A tyrosine in a loop near the N-terminus marks this site on the DUF5318 domain-containing protein from Actinomycetes. The rest of the site combines aromatic side chains on strands with charged ones on helices and loops.

Target sequence: MHLTTADVDYSLQRRRLLRDVQSGRVDVAEVCDASPYLVSASKFHGEETSQRCPICRREYLWLVHYIFGDELRSSAGQARGRAELAMLARSVRHFDVYVVEVCRGCGWNHLINRFALGRDNPTPEPAASVTSPASPGEVGHTSRDMSRPIRTDT

The starting design is a helical minibinder of 88 residues: PTRNEQVLALRRAFKKAAEEFMAQPGEVSKKDVREKAKSIARSHGINADKDIEQRLEPKGDRLSKEEMADVLHFVLLFYFDYILEKNQ

This is the structural model for those sequences.
């Protein structure tokens, strides 16, 4: 399986920040600062989740997907819905998607993850666990060619 | 001196800049927002010039307060990624 360089998960950072808010080390006002533009993007392009806001605990969180990449030109930094992402992934070679959660009520917002899409970012192959057979292989084990990177020095 | 403190320092800097622009009457200069965003990033050791230019290029020479705030928030999202990647 090949992970793209864009598969970044922010869940640990999110959890640590929330602990700091709960302990009083970080003021709620510092983390509930979603811009009106982000809130608006959640209404037009957002995807509602089943998770409640971790701060106010009243609203469900919305996900917004922002796109970024050199080939996007004037589209860079815009929000996109899932169908739009799918279409764009077929026409652009490479771009990154930043996924942001937002609470429309209190303004909590945080990065969730980042991943790459595009024609150059194929779906990972099914996990054929290549069980290398224990190779008996080659009698396999007896290949003495220097083409192997490792001499078997057992 | 935690990763959260670094991130929050950046958020405070961008928030303060947004508040300064919000205090101006009317729309704000795209050039001023560009220069401020680049200055904040550089003062924290981050070169985000290309990303800032990409976000700003399609916009007119004057930004509404909403556009200005969105640009500063978007630049901050990029810095979250940059800082967290560098710190693992």
């Amino acid at each position: 399986m090949h992970l793209t360089t864009a598969d970044v998960d922010y869940s640990l950072q999110r959890r640590r920040l929330l602990r700091d808010v709960q302990s009083g080390r970080v003021d709620v006002a510092e983390v509930c600062d979603a811009s009106p533009y982000l809130v608006s993007a959640s209404k037009f392009h957002g995807e509602e989740t089943s998770q409640r806001c971790p701060i106010c605990r009243r609203e469900y969180l919305w996900l917004v997907h922002y796109i970024f990449g050199d080939e996007l030109r004037s589209s860079a930094g815009q929000a996109r819905g899932r169908a739009e992402l799918a279409m764009l992934a077929r026409s652009v070679r490479h771009f990154d998607v930043y996924v942001v959660e937002v609470c429309r009520g209190c303004g909590w917002n945080h990065l969730i993850n980042r991943f790459a899409l595009g024609r150059d970012n194929p779906t990972p192959e099914p996990a054929a666990s290549v069980t290398s057979p224990a190779s008996p292989g080659e009698v396999g084990h007896t290949s003495r060619d220097m083409s192997r990177p490792i001499r078997t020095d057992t | 001196p935690t990763r959260n403190e670094q991130v929050l320092a950046l958020r405070r800097a961008f928030k303060k800049a947004a508040e300064e622009f919000m205090a101006q009457p009317g729309e704000v200069s795209k050039k001023d927002v560009r220069e401020k965003a680049k200055s904040i990033a550089r003062s924290h050791g981050i070169n985000a010039d290309k990303d800032i230019e990409q976000r700003l290029e399609p916009k007119g020479d004057r930004l509404s307060k909403e556009e200005m705030a969105d640009v500063l928030h978007f630049v901050l999202l990029f810095y979250f990624d940059y800082i967290l990647e560098k710190n693992q």

Every structure and binding effect described here is a computational prediction, and none has been measured. Each design is made from the best one so far, the incumbent, and ranked against it. Substitutions are always in the binder.

## Design 1: two basic residues on helix 3

Placing p.Lys50Asn and p.Arg55Ser in the starting design leaves predicted binding about where it was. Binder Lys50 gives up a salt bridge to target Asp70, and binder Arg55 its packing and backbone hydrogen bond at target Gly77. Neither replacement finds a lasting partner, and the binder repositions, so these contacts look dispensable. The start remains the incumbent.

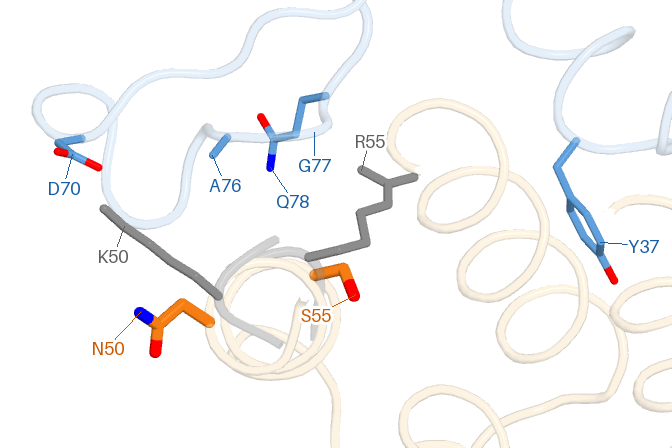
Substitutions p.Arg55Ser and p.Lys50Asn with target Asp70 and Gly77, showing old side chains in gray, new ones in orange and target residues in blue. Throughout, dashed lines are the polar contacts of just the one model drawn; the description keeps to bonds found in a majority of the models.

## Design 2: four charged positions

The combination of p.Arg12Glu, p.Lys50Arg, p.Glu66Asp and p.Asp70Glu is predicted to make a far worse binder. In the incumbent, Arg12 and Lys50 pair with target Glu30 and Asp70, while Glu66 rests against target Tyr37. The variant cannot be placed reliably, so its contacts are unknown. Charge reversal opposite target Glu30 is a plausible cause, but it is not tested alone.

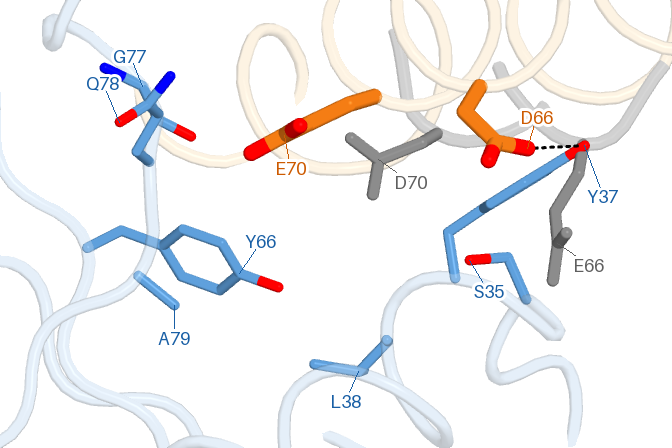
Substitutions p.Asp70Glu and p.Glu66Asp with target Ser35, Tyr37 and Leu38.

## Design 3: position 11

The p.Arg11Tyr variant loses predicted affinity. Arg11, on binder helix 1, forms a salt bridge with target Asp33, which a neutral tyrosine cannot reproduce. That likely explains the loss, although there is no trustworthy model of the new complex.

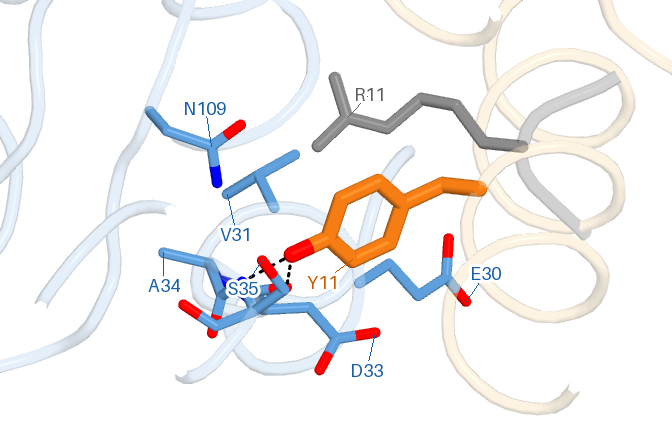
Substitution p.Arg11Tyr with target Val31, Asp33 and Asn109.

## Design 4: positions 51 and 74

The variant with p.Asp51Leu and p.Phe74Ala is expected to gain affinity, and becomes the incumbent. On binder helix 3, Asp51 has no stable partner, whereas leucine nestles against target Phe68 and Ala76. On helix 4, the smaller Ala74 still meets target Gly77, and neighboring His73 now reaches target Tyr66. Covering a nonpolar patch and removing bulk could both help, but their effects cannot be separated.

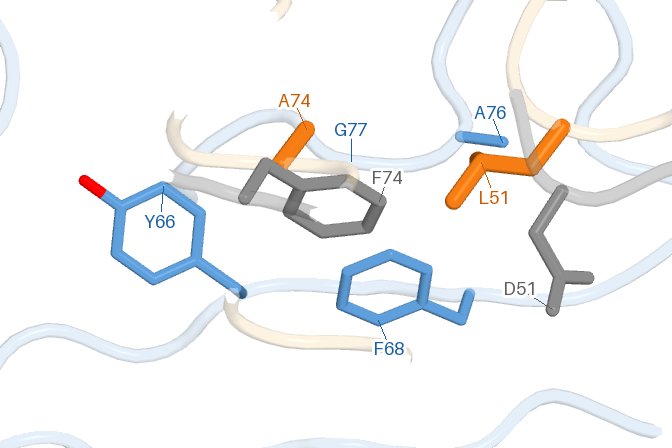
Substitutions p.Phe74Ala and p.Asp51Leu with target Tyr66, Phe68, Ala76 and Gly77.

## Design 5: position 80

By prediction, p.Phe80Gln leaves the binder holding the target far more tightly, and it is carried forward. Both side chains only graze target Leu111 from helix 4, so their own contacts do not explain the gain. Next door, binder Asp81 adds packing and a hydrogen bond from its backbone to target Tyr10, suggesting that the helix seats better.

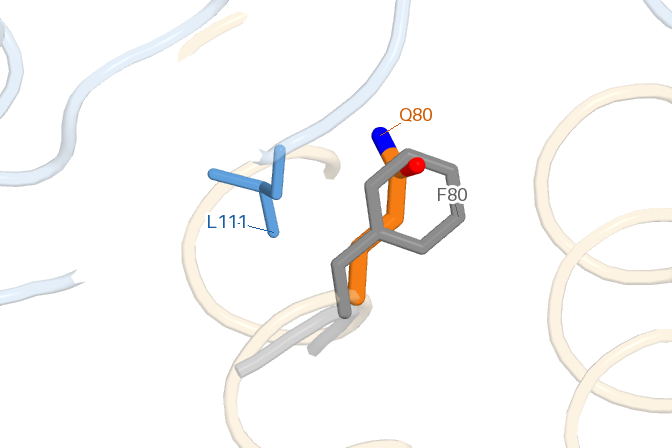
Substitution p.Phe80Gln with target Leu111.

## Design 6: positions 1, 4, 63 and 74

With p.Pro1Met, p.Asn4Ile, p.Leu63Ile and p.Ala74Ser, modelled recognition of the target is far poorer than in the incumbent. Binder Asn4 hydrogen-bonds to the backbone of target Gln13 and touches Leu17. Isoleucine instead lies among target Tyr66, Tyr98, Val100 and Leu111, implying a different placement of helix 1. Binder Ser74 loses contact with target Gly77, while loop positions 1 and 63 make little or no contact either way. No single substitution can be blamed.

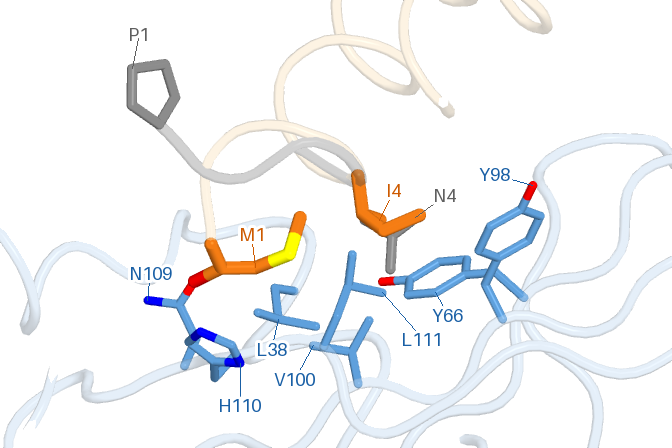
Substitutions p.Asn4Ile and p.Pro1Met with target Tyr66, Tyr98, Val100 and Leu111, the old binder overlaid on the new pose.

## Design 7: aromatics at 4 and 54

Introducing p.Asn4Trp and p.Gln54Tyr shifts predicted binding sharply for the worse. Binder Trp4 touches target Leu17 and His110 but lacks the hydrogen bond to Gln13. On binder helix 3, Gln54 hydrogen-bonds to the backbone of target Gly69, Asp70 and Arg73, whereas tyrosine merely leans on the last two. A slim amide probably fits those backbone groups better than a ring.

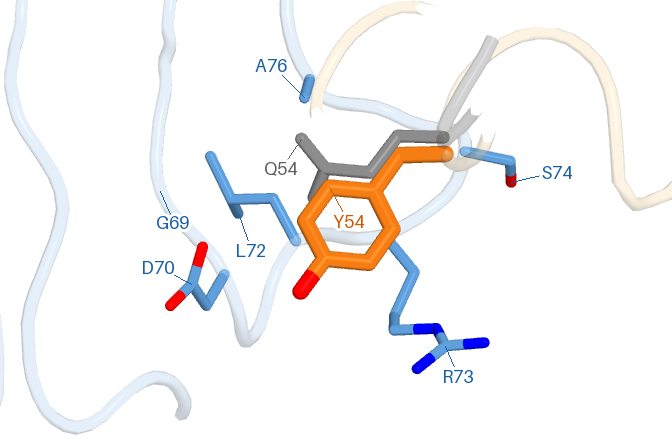
Substitution p.Gln54Tyr with target Gly69, Asp70 and Arg73.

## Design 8: positions 3, 4, 54 and 81

Together, p.Arg3Leu, p.Asn4Trp, p.Gln54His and p.Asp81Met give what is computed to be a much worse binder. Leu3 removes a positive charge near target Arg16, and Trp4 this time keeps the bond to target Gln13. However, binder His54 loses glutamine's hydrogen bonds to the target backbone. Binder Asp81 hydrogen-bonds to target Tyr10 and Tyr98 and pairs with Arg114, while methionine only touches Tyr98. These polar losses plausibly outweigh any relief from repulsion.

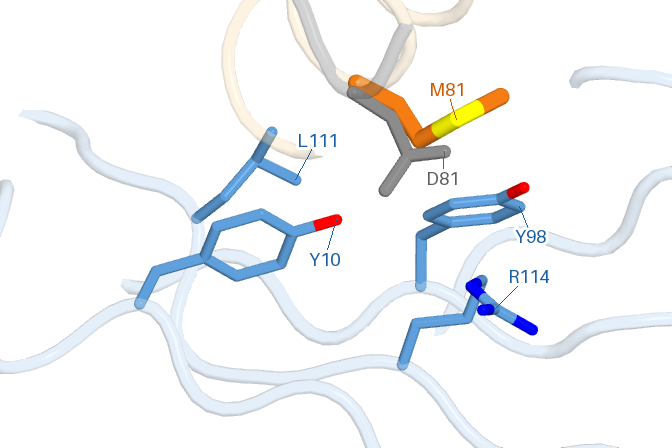
Substitution p.Asp81Met with target Tyr10, Tyr98 and Arg114.

## Design 9: an amide at 81

The p.Asp81Asn variant loses computed affinity. Asparagine keeps side-chain hydrogen bonds to target Tyr10 and Tyr98, but the salt bridge to Arg114 goes, along with this position's packing and backbone bond to Tyr10. Because the two side chains are nearly the same shape, charge appears to matter in this incumbent.

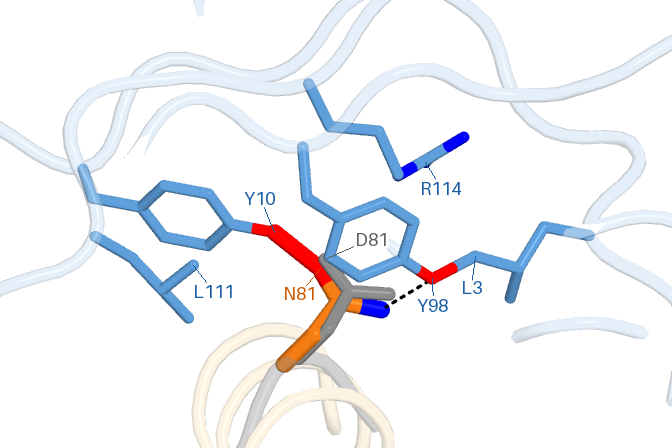
Substitution p.Asp81Asn with target Tyr10, Tyr98 and Arg114.

## Design 10: positions 12 and 81

The variant carrying p.Arg12His and p.Asp81Trp is expected to lose affinity. Binder His12 finds nothing to replace arginine's salt bridge with target Glu30. Binder Trp81 hydrogen-bonds to target Tyr98 and lies against Arg114, but has neither the charge pairing nor the hold on Tyr10. Either loss could be responsible.

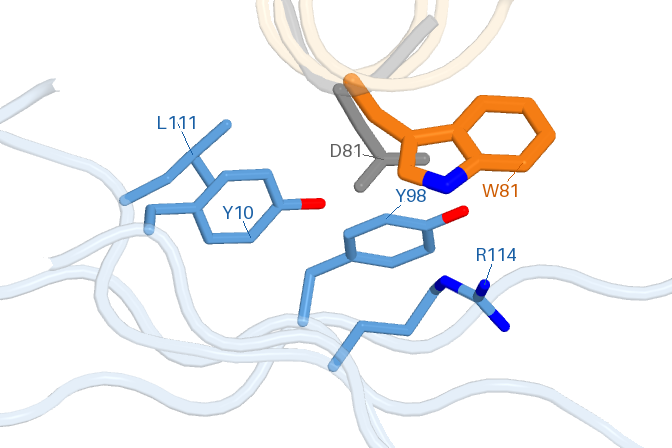
Substitution p.Asp81Trp with target Tyr10, Tyr98 and Arg114.

## Design 11: position 55

In the prediction, p.Arg55Tyr leaves the binder attached less tightly. Arginine's hydrogen bonds to the backbone of target Ser74 and Ala76 give way to ring packing against Phe68, Ala76 and Gly77. Farther off, binder Asp81 loses part of its contact with target Tyr10. Since serine is tolerated in design 1, the trouble may be the ring's bulk more than the missing arginine.

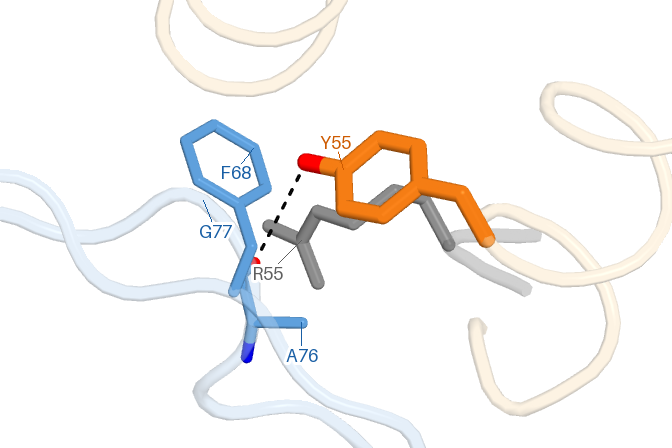
Substitution p.Arg55Tyr with target Phe68, Ala76 and Gly77, the old binder overlaid on the new pose.

## Design 12: positions 5 and 81

With p.Glu5Ile and p.Asp81Phe, predicted recognition is poorer than in the incumbent. Binder Glu5 pairs with target Arg25, while isoleucine just brushes Val26. Binder Phe81 sits against target Tyr10, Tyr98 and Leu111, without aspartate's hydrogen bonds or salt bridge. Nonpolar contact apparently does not repay the combined polar losses.

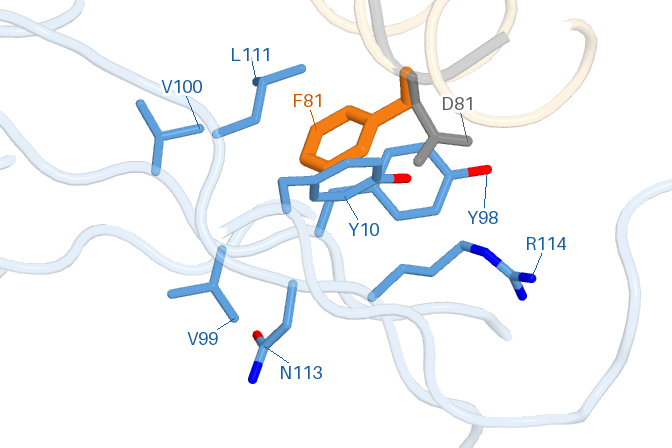
Substitution p.Asp81Phe with target Tyr10, Tyr98, Leu111 and Arg114.

## Design 13: positions 3 and 58

Adding p.Arg3Ala and p.Pro58Asp shifts predicted binding favorably, giving a new incumbent. Ala3 makes no lasting contact, but removes a like charge near target Arg16. In a binder loop, Asp58 hydrogen-bonds to target Ser74, which proline hardly reaches. Less repulsion and an extra polar contact may both contribute.

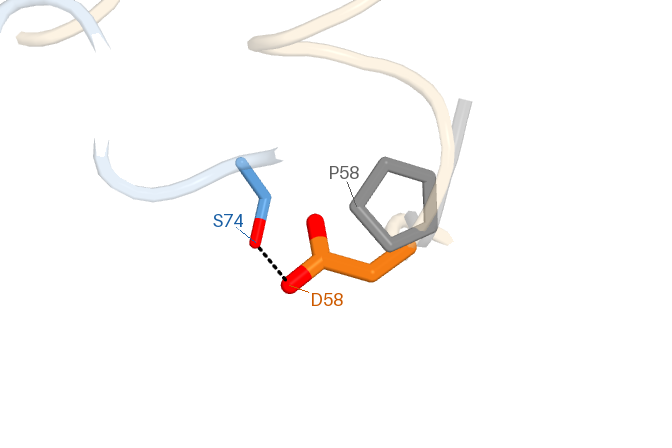
Substitution p.Pro58Asp with target Ser74, the old binder overlaid on the new pose.

## Design 14: positions 11, 22, 42 and 88

The set p.Arg11Leu, p.Met22Trp, p.Arg42Asp and p.Gln88Leu ranks as a far worse predicted binder. Leu11 loses the salt bridge to target Asp33 and the bond to the Val31 backbone, and binder Leu88 leaves target Tyr10. Binder positions 22 and 42 have little or no contact to lose. The whole binder moves, breaking its Asp58 bond to target Ser74. This agrees with design 3 on the value of Arg11, without isolating it.

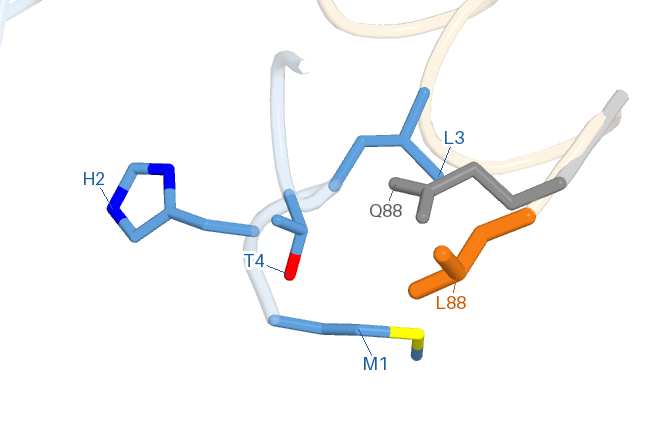
Substitution p.Gln88Leu with target Met1, His2, Leu3 and Thr4, the old binder overlaid on the new pose.

## Design 15: two serines

The variant with p.Asn4Ser and p.Asn47Ser roughly keeps its predicted affinity, and the incumbent stays. Binder Ser4 still touches target Leu17 but drops the bond to the Gln13 backbone, which therefore seems inessential. Binder loop position 47 has no regular partner before or after.

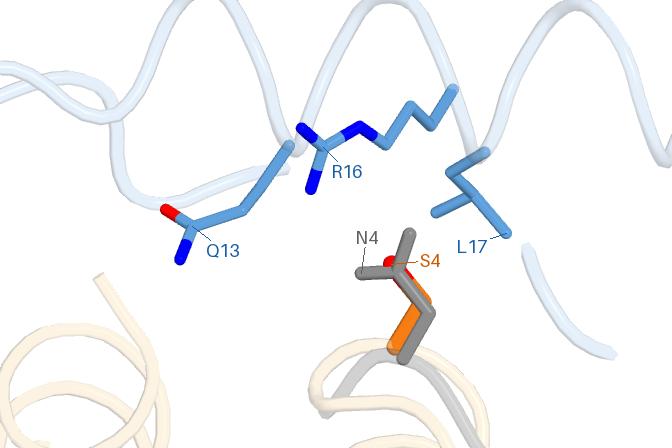
Substitution p.Asn4Ser with target Gln13, Arg16 and Leu17.

## Design 16: positions 50, 70, 79 and 81

The variant combining p.Lys50Ala, p.Asp70Gly, p.Tyr79Gly and p.Asp81Asn is expected to gain affinity, and all four are carried forward. Binder Ala50 and Asn81 forfeit salt bridges to target Asp70 and Arg114, though Asn81 still hydrogen-bonds to target Tyr10 and Tyr98. Binder position 70 still only skims target Tyr37, and 79 stays out of contact. Elsewhere, binder Arg11, Leu84 and Gln88 gain contacts with target Asn109, Leu111 and Val8, respectively.

The contacts do not clearly explain this result. Since p.Asp81Asn alone is unfavorable in design 9, it may be a cost that the other substitutions offset, or its effect may depend on the background.

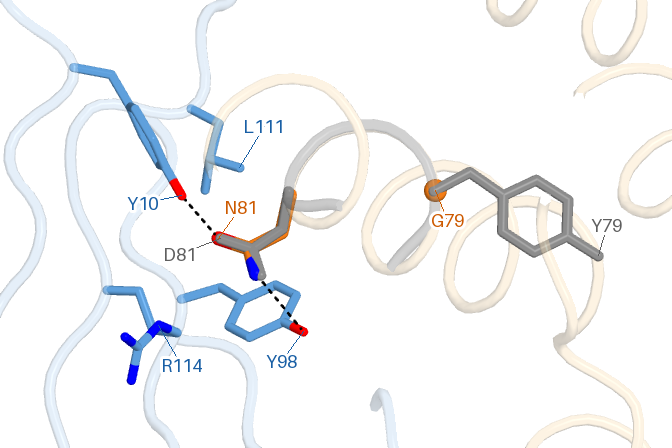
Substitutions p.Asp81Asn and p.Tyr79Gly with target Tyr10, Tyr98, Leu111 and Arg114.

## Design 17: position 78

As modelled, p.Phe78Asn leaves the binder holding on about as tightly, and it is not kept. Both side chains meet target Phe68 from helix 4, and asparagine adds a hydrogen bond to target Tyr98. That bond may balance the smaller nonpolar surface.

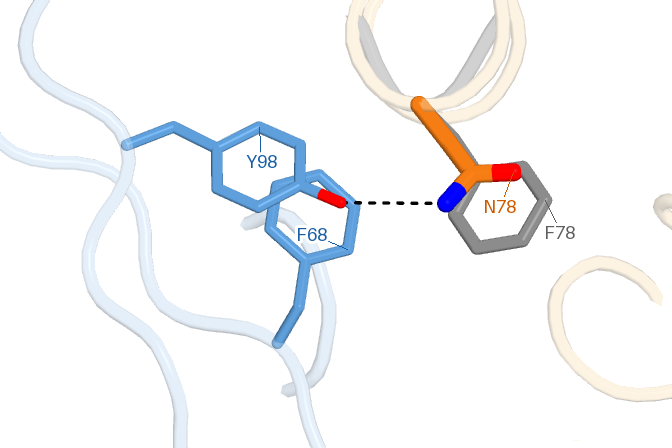
Substitution p.Phe78Asn with target Phe68 and Tyr98.

## Design 18: positions 13 and 55

With p.Ala13Lys and p.Arg55Met, predicted recognition about equals that of the incumbent, which stays. Binder position 13 has no consistent target contact either way. Arg55 makes only glancing contacts in this incumbent, and methionine settles against target Ala76, again suggesting that the charge is optional.

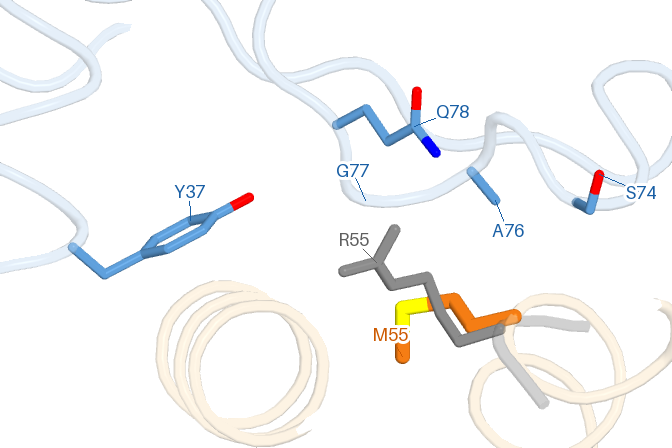
Substitution p.Arg55Met with target Ser74, Ala76 and Gln78.

## What this target wants

Design 16 is the best overall, with predicted binding far better than the start. It carries p.Arg3Ala, p.Lys50Ala, p.Asp51Leu, p.Pro58Asp, p.Asp70Gly, p.Phe74Ala, p.Tyr79Gly, p.Phe80Gln and p.Asp81Asn.

Final sequence: PTANEQVLALRRAFKKAAEEFMAQPGEVSKKDVREKAKSIARSHGINADALIEQRLEDKGDRLSKEEMAGVLHAVLLFGQNYILEKNQ

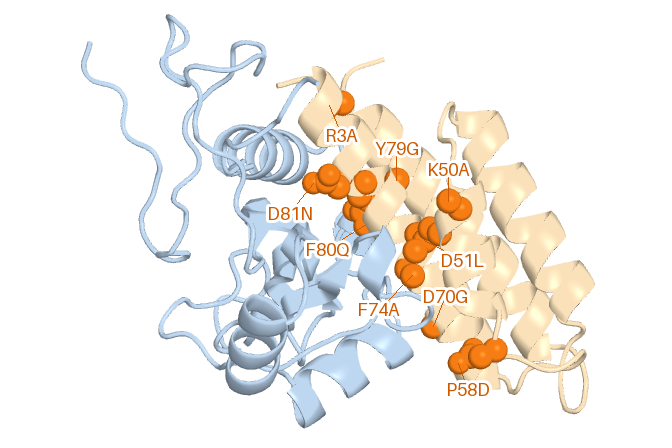
The whole final complex, with the target in pale blue, the binder in pale orange and side chains that differ from the start as orange spheres.

On binder helix 1, the predictions favor arginines at 11 and 12, facing target Asp33 and Glu30, with the cleaner evidence for Arg11. On helix 3 and the following loop, they favor leucine at 51 against target Phe68, glutamine at 54 to bond with the target backbone, and a hydrogen-bonding residue at 58 for target Ser74. A neutral residue at binder position 3 also looks helpful, though all four of these preferences rest on combined substitutions.

On helix 4, the favored binder has a small residue at 74, with His73 and Leu77 against the target's aromatic surface. Glutamine in place of phenylalanine at 80 gives the clearest single predicted gain. Position 81 seems to want a short polar side chain that bonds to both target Tyr10 and Tyr98, with aspartate ahead of asparagine in the direct comparison.

The predictions argue against tyrosine at binder position 11 or 55 and, less directly, against rings at 54, large nonpolar residues at 4 or 81, and a negative charge opposite target Glu30.